Designing a nanobody against an acyl carrier protein

A surface that mixes exposed hydrocarbon with charge poses a chemical problem: a binder must bury the nonpolar side chains while leaving each polar group either water or a new partner. This site on an acyl carrier protein from Cyanophyceae was such a surface, with hydrophobic helical residues lying among aspartate and glutamate side chains. Every structure and binding outcome described here was computed, and none was measured.

Target sequence: MIDEIKGLLEDVKGVPGFSKELSDSTNIIEDVKLDSLEMINFMLKIENELKVEIDFEQLEFSYFSSIKAFSEFLSKMKRLN

Starting nanobody: QVQLQESGGGLVQAGGSLRLSCAASGTIDNILSKGWYRQAPGKEREFVAAILSSGSIKYADSVKGRFTISRDNAKNTVYLQMNSLKPEDTAVYYCAVLRFDPERQTLLLYWGQGTQVTVSS

Predicted complex (target, then binder):
């Protein structure tokens, strides 16, 4: 899921090649610097592209501390067809 | 939690106007942004307009100059004034709110049920 997350972050930022600057340890908030609109767009793309339903009551802000942590969180979410 | 109710959709002729409303109720503190998205048949849900907690207002390029987002904090309501409507504006319009829960340290995204806007040629 990590490579898919990197691709979606690139799509949200609108900068070609942005995903190549990302690593598994990249902090989605502090390093990518998503504003609140970009955050909504990112989560919408996650649900649509990765076919998961995010349980927002479990979405702790700390899961954005790395792409790896966020990927592990998403792996626990309900699959959508 | 947050309940969002859209209203104001309907059928309108091209060139016409509609005003959408989104009333928020429940736990409405710590709102990071609120805004409008839309989904046309066979397409993904796309951004339309938002007001961020900083006061910054953002629009999709396709609606700039035609749509205006505004809010009434006393009524916990956000509005979308849609002018110069085109058939390509036909979609279900959704209200969205991003909220931070400081007690659980969680990020919460809420959607309304949607309101249909249909623009006939």
């Amino acid at each position: 899921m990590i490579d898919e997350i990197k691709g979606l972050l690139e799509d949200v930022k609108g900068v070609p090649g942005f995903s190549k600057e990302l690593s598994d340890s990249t902090n989605i908030i502090e390093d990518v610097k998503l504003d609140s609109l970009e955050m909504i767009n990112f989560m919408l793309k996650i649900e649509n592209e990765l076919k998961v339903e995010i349980d927002f009551e479990q979405l702790e802000f700390s899961y954005f501390s790395s792409i790896k942590a966020f990927s592990e969180f998403l792996s626990k979410m309900k699959r959508l067809n | 939690q947050v309940q969002l109710q859209e209203s104001g959709g309907g059928l309108v002729q091209a060139g016409g106007s509609l005003r959408l409303s989104c009333a928020a109720s429940g736990t409405i503190d710590n709102i990071l942004s609120k805004g409008w998205y839309r989904q046309a048949p066979g397409k993904e849900r796309e951004f339309v307009a938002a007001i961020l907690s900083s006061g910054s207002i953002k629009y999709a390029d396709s609606v700039k100059g035609r749509f205006t987002i505004s809010r009434d904090n006393a009524k916990n309501t956000v509005y979308l004034q849609m002018n110069s409507l085109k058939p390509e504006d036909t979609a279900v319009y959704y209200c969205a709110v991003l909220r931070f829960d400081p007690e659980r340290q969680t990020l919460l995204l809420y959607w309304g049920q949607g309101t249909q806007v249909t623009v006939s040629s």

Residues are numbered sequentially along each chain, without an antibody scheme. Target residues are labelled as such, and all others belong to the binder. In the starting model, the binding loop CDR3 lay across the target helices, while CDR1, CDR2 and several framework residues also made contact. In each round a script made substitutions in the template, meaning the best design so far.

1. L108N changed a CDR3 leucine that rested against target F56 and E57. In summary, L108N was a predicted improvement, and it entered the template. The asparagine stayed against target F56 and formed a hydrogen bond to its backbone. L52 also reached target D35, while R45 lost target L44 and L109 lost target M43. The amide probably helped by satisfying a backbone polar group, which a leucine side chain cannot do.

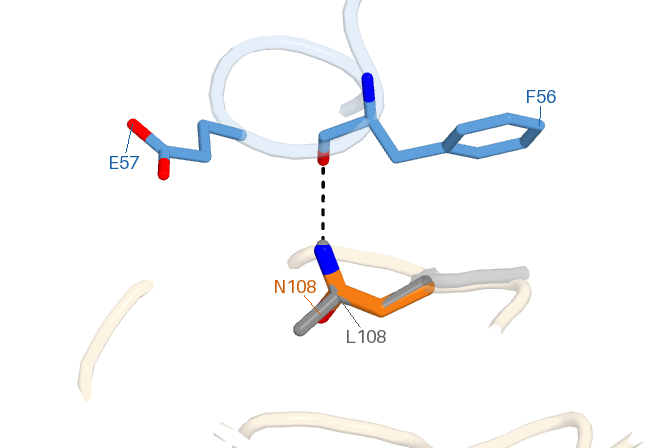
L108N beside target F56 and E57, with the old side chain gray, the new one orange and target residues blue. Here and below, any dashes link polar atoms that lie close in one sampled model; the text goes by what most predictions agree on, which may be fewer bonds.

2. L98I/L107I altered two CDR3 leucines. L98 touched target S36, M39 and I40, while L107 touched target M39 and F64 and shared a backbone hydrogen bond with target L59. When it came to this pair, predicted binding got worse, and the template stood. No reliable pose emerged. Isoleucine branches nearer the backbone and may have fitted poorly at either position.

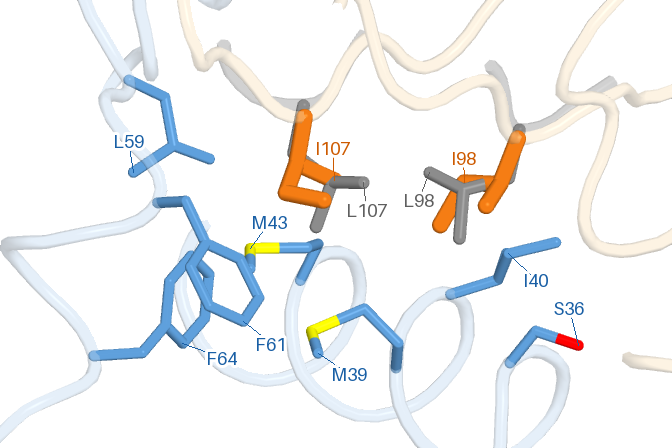
L98I/L107I near target S36, M39, I40, L59 and F64.

3. L98R/L107F replaced the same leucines, both of which lay against target M39. For predicted binding, the pair was very harmful and was discarded. The binder could not be placed with confidence. Burying arginine's charge among nonpolar groups was a plausible cost, although this round did not separate the substitutions.

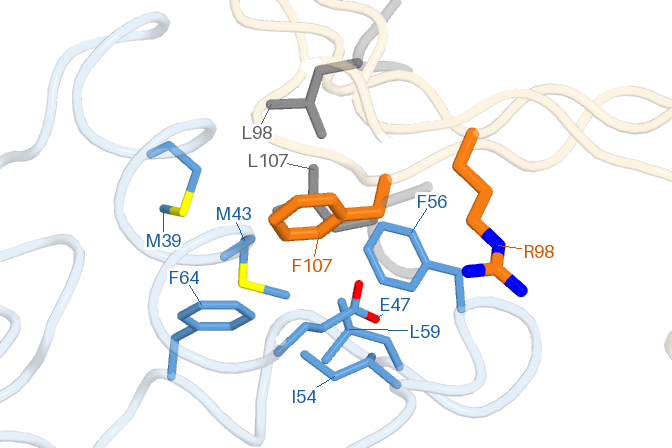
L98R/L107F near target M39, M43, F56, L59 and F64.

4. L98F put an aromatic ring where leucine met target S36, M39 and I40. The prediction was that L98F likely left complex formation unaffected, so the template kept leucine. The ring retained those neighbors and added target M43, and R104 formed a salt bridge with target E57, but L107 lost target M39. The gains and the loss may have cancelled.

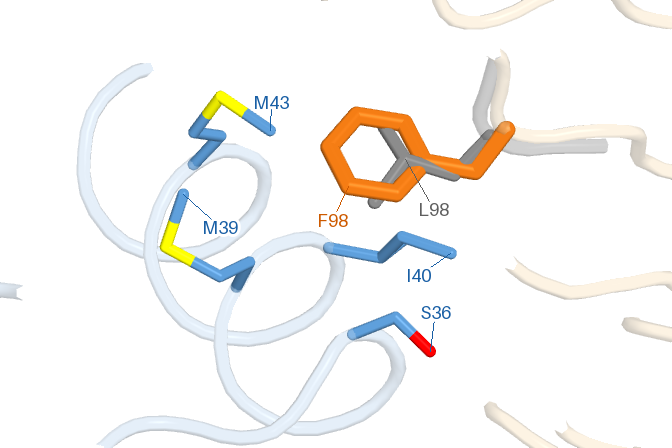
L98F with target S36, M39, I40 and M43.

5. L32I/L107F changed CDR1 residue L32, whose backbone hydrogen-bonded to target S36, along with the leucine beside target M39 and F64. The modelled result was a large setback, and neither substitution was kept. Without a trustworthy pose, contacts offered no explanation, and the pairing left the responsible position uncertain.

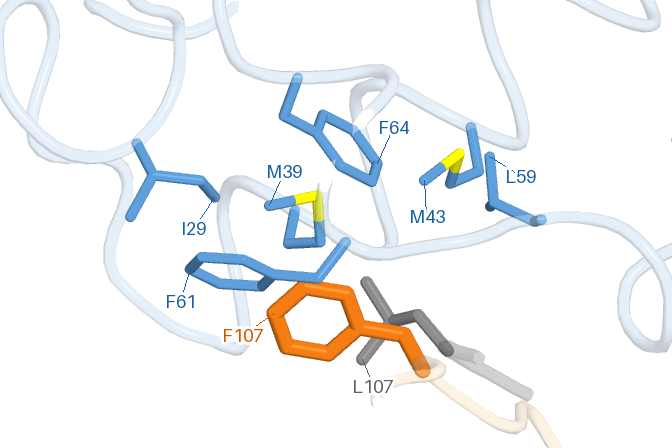
L107F among target I29, M39, M43, L59, F61 and F64.

6. L109F enlarged a CDR3 leucine seated against target I40 and F56. With L109F, expected binding got worse, and leucine stayed. The arrangement of the complex became uncertain. Both side chains are hydrophobic, so the ring's size or flat shape was the likelier difficulty.

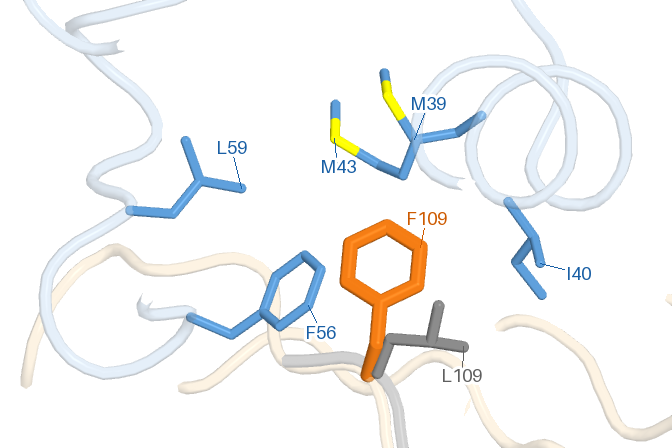
L109F near target M39, I40, M43, F56 and L59.

7. S33T added a methyl group to a CDR1 serine that only grazed target S36 and I40. For predicted binding, S33T was highly beneficial, and it joined the template. Threonine hydrogen-bonded to target S36 and fitted against both of those target residues, while A50 gained contact with target L37. The methyl probably filled a small gap and helped orient the hydroxyl.

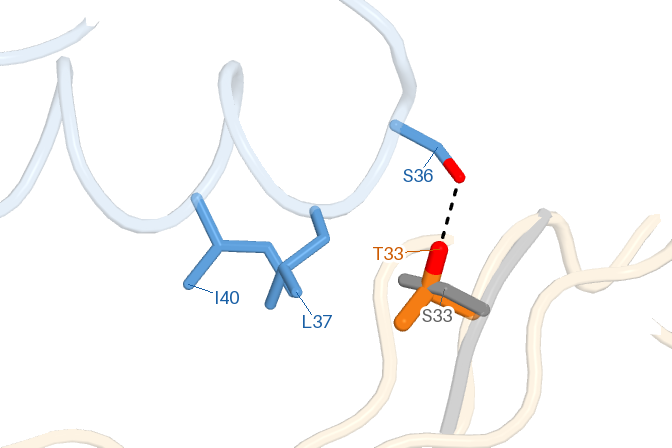
S33T beside target S36, L37 and I40.

8. L98W/R104K replaced the leucine over target S36, M39 and I40, and a CDR3 arginine that brushed target E57 and E60. As modelled, the pair likely disfavored complex formation, and it was dropped. Tryptophan additionally reached target M43 and F56, and lysine formed a salt bridge with target E57, but F100 lost target F61. The bulky ring may have disturbed the loop, though neither substitution was tested alone.

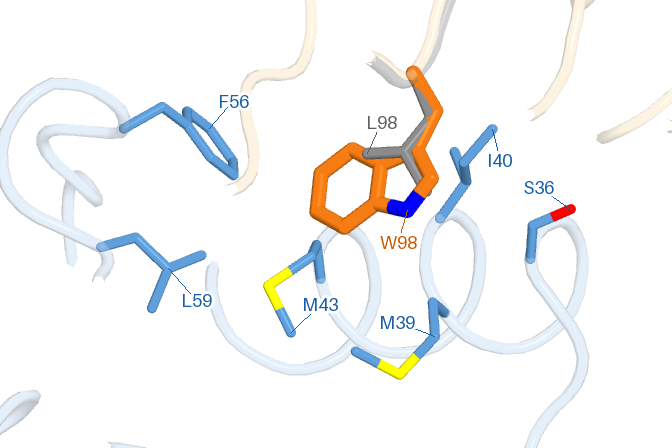
L98W with target S36, M39, I40, M43 and F56.

9. N108L restored the starting leucine where asparagine hydrogen-bonded to the backbone of target F56. In summary, N108L was a predicted setback, so asparagine remained. Leucine again leaned on target F56 and E57 without that bond, supporting the inference that a polar partner mattered more here than nonpolar contact.

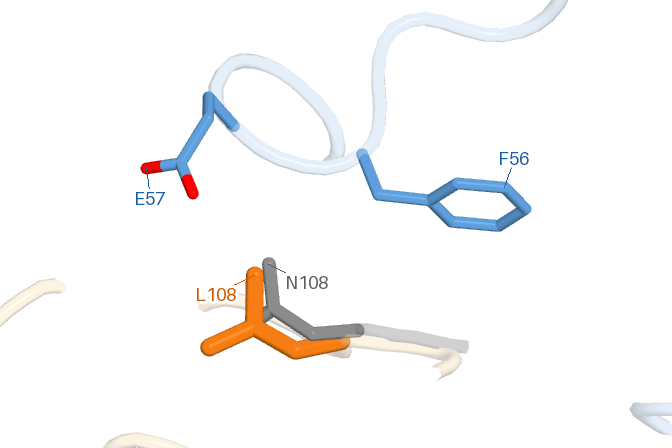
N108L beside target F56 and E57.

10. L109R introduced a charge where leucine touched target I40 and F56. When it came to L109R, computed binding got much worse, and the template was retained. No dependable pose was found. Arginine is long and costly to remove from water, so this result and L109F together suggested a nonpolar space of limited size.

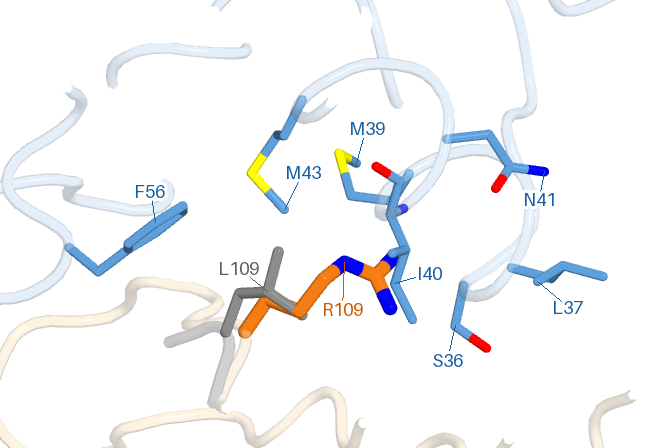
L109R laid onto the earlier design's pose, near target M39, I40, M43 and F56.

11. K58R/L107F changed a CDR2 lysine lying on target L37 and the leucine that now touched target M39, F61 and F64. For modelled binding, the pair was beneficial, and both entered the template. Arginine kept target L37 and added a salt bridge to target D35. Phenylalanine kept leucine's contacts, including the backbone bond to target L59, and reached target I29. Either could have supplied the gain. L107F had fared badly in rounds 3 and 5, perhaps because of its partners or the earlier template.

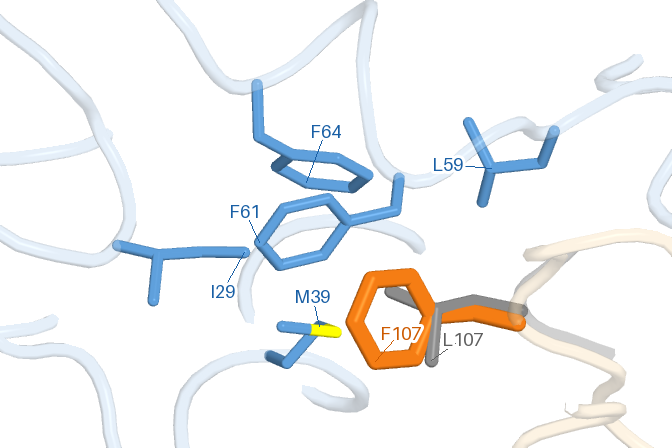
L107F among target I29, M39, L59, F61 and F64.

12. L32Y replaced a leucine that now nestled against target S36 as well as bonding to it through the backbone. By prediction, L32Y likely disfavored complex formation, and by a wide margin, so leucine stayed. Tyrosine preserved both interactions, and T33 gained packing against target S36 and L37. The contacts did not explain the decline.

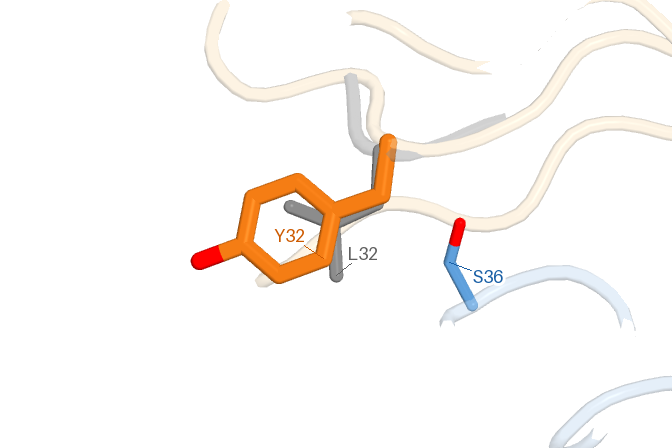
L32Y beside target S36.

13. F107W enlarged the ring lying among target I29, M39, F61 and F64. The computed verdict on F107W was a large setback, and phenylalanine remained. Tryptophan kept those neighbors and the backbone bond to target L59, while R45 regained target L44. Crowding was possible, but the contacts themselves revealed no cause.

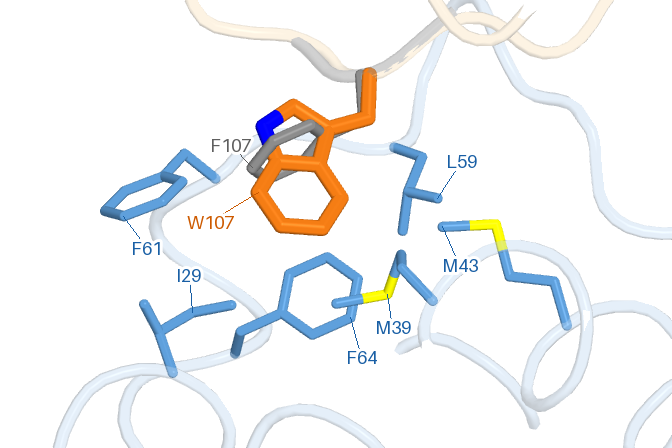
F107W among target I29, M39, L59, F61 and F64.

14. L98P placed proline where leucine covered target S36, M39 and I40. With L98P, predicted binding got much worse, and the template stood. The model settled on no convincing complex. Proline has little reach, restricts the backbone and lacks an amide hydrogen, so it may have spoiled both packing and loop shape.

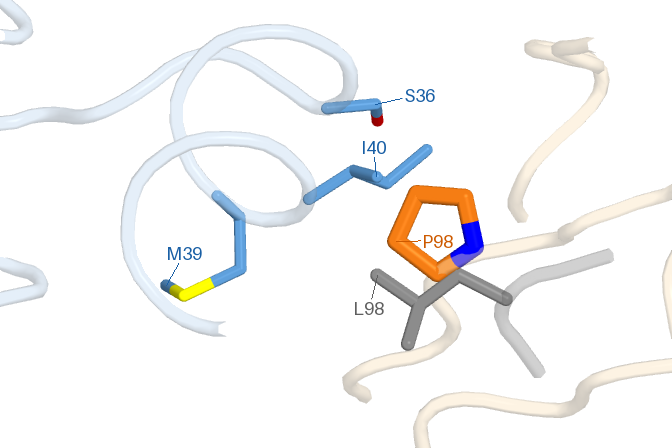
L98P near target S36, M39 and I40.

15. L98V shortened the same leucine spanning target S36, M39 and I40. For expected binding, L98V was very harmful and was set aside. Valine reached only target I40, and F107 lost target I29, although T33 gained target L37. Since phenylalanine had been tolerated, this position apparently needed enough length to cover all three neighbors.

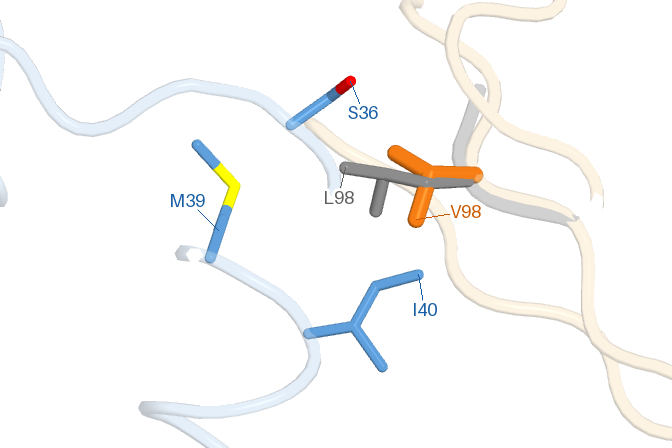
L98V with target S36, M39 and I40.

16. I28L/K34R changed two CDR1 residues that had no consistent contact with the target. In the model, the pair likely left complex formation unaffected, and it was not adopted. Neither new residue engaged the target steadily, which probably explained why these conservative changes mattered little.

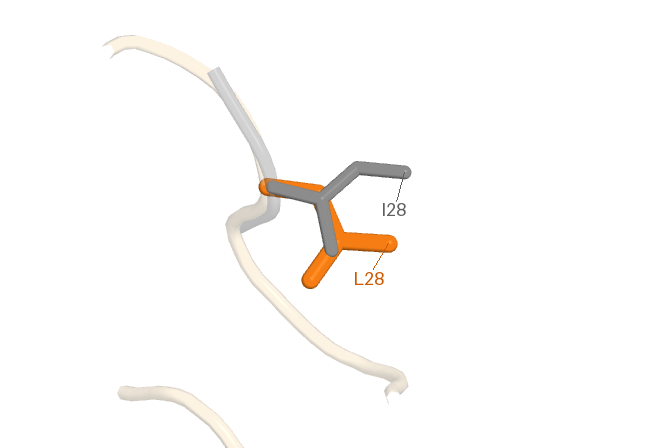
I28L, with no target residue close enough to be drawn.

17. L52D put a carboxylate in place of a CDR2 leucine touching target D35 and L37. In summary, L52D was predicted to be a neutral change, and leucine stayed. Aspartate merely skimmed target S36, and L32 lost its backbone bond to that residue. These losses did not account for the even result, unless the contacts had contributed little.

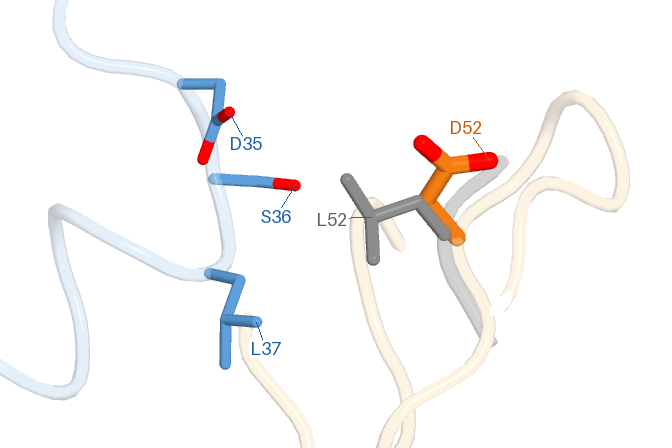
L52D near target D35, S36 and L37.

18. T33S removed the methyl from the threonine that hydrogen-bonded to target S36 and pressed against target I40. When it came to T33S, modelled binding got worse, so threonine was kept. Serine scarcely reached either residue, L32 lost its packing against target S36, and A50 and L52 both lost target L37. Threonine therefore seemed to help seat its neighbors too.

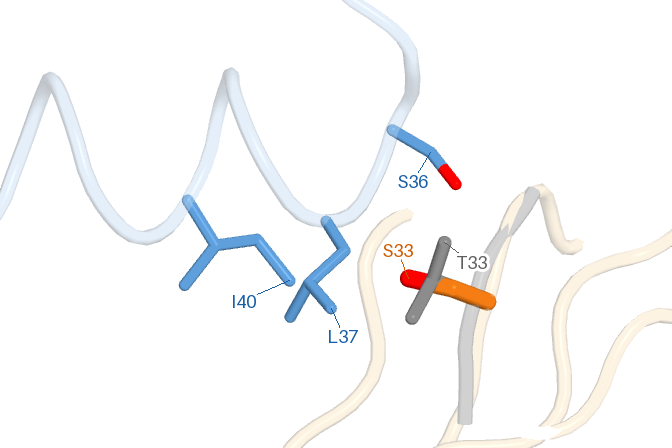
T33S beside target S36, L37 and I40.

19. L32T put a smaller, polar residue in place of the leucine that touched and hydrogen-bonded to target S36. For predicted binding, L32T was very harmful, and the template was unchanged. The backbone bond survived but the packing there vanished, while L52 lost target L37 and F107 lost target I29. Leucine's particular shape may have supported the wider interface, which would also fit the tyrosine result.

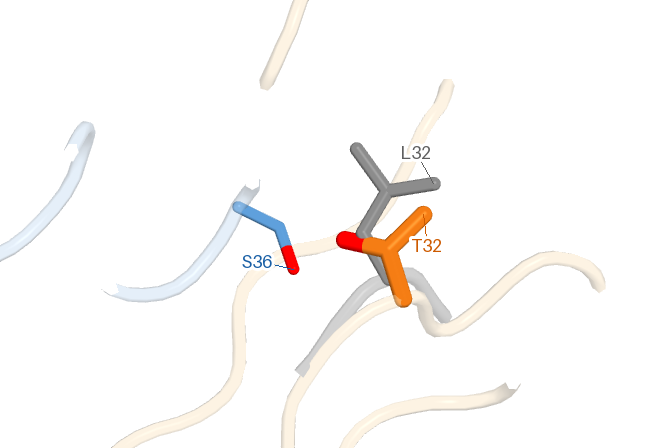
L32T beside target S36.

The best design was the template from round 11, carrying S33T/K58R/L107F/L108N. Its interface was modelled with confidence, and its predicted binding was far better than that of the starting nanobody.

Final sequence: QVQLQESGGGLVQAGGSLRLSCAASGTIDNILTKGWYRQAPGKEREFVAAILSSGSIRYADSVKGRFTISRDNAKNTVYLQMNSLKPEDTAVYYCAVLRFDPERQTFNLYWGQGTQVTVSS

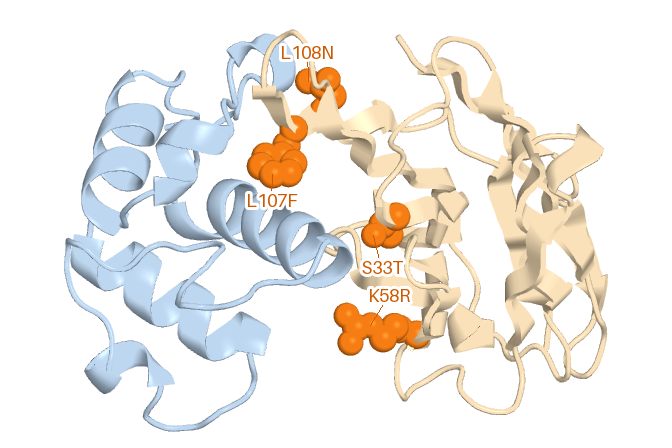
The whole final complex, with the target pale blue, the binder pale orange and side chains that differ from the start as orange spheres.

Against this target, the predictions favored closely sized hydrophobic side chains in CDR3. These were leucine at 98 over target S36, M39 and I40, with phenylalanine tolerated, leucine at 109 against target I40 and F56, and phenylalanine at 107 among target I29, M39, F61 and F64. Framework residues Y37, F47 and W111 extended the nonpolar cover, although they were never varied, and the backbone at 105 and 107 paired with target F61 and L59.

Around this core, the predictions favored polar groups with definite partners: threonine at 33 for target S36, asparagine at 108 for the backbone of target F56, and arginine at 58 for target D35, the last tested only together with F107. They also favored keeping leucine at 32. The choices to avoid were valine or proline at 98, tryptophan at 107, phenylalanine or arginine at 109, and tyrosine or threonine at 32. Isoleucine at 32, 98 or 107 and arginine or tryptophan at 98 were suspect too, though only on the evidence of paired substitutions.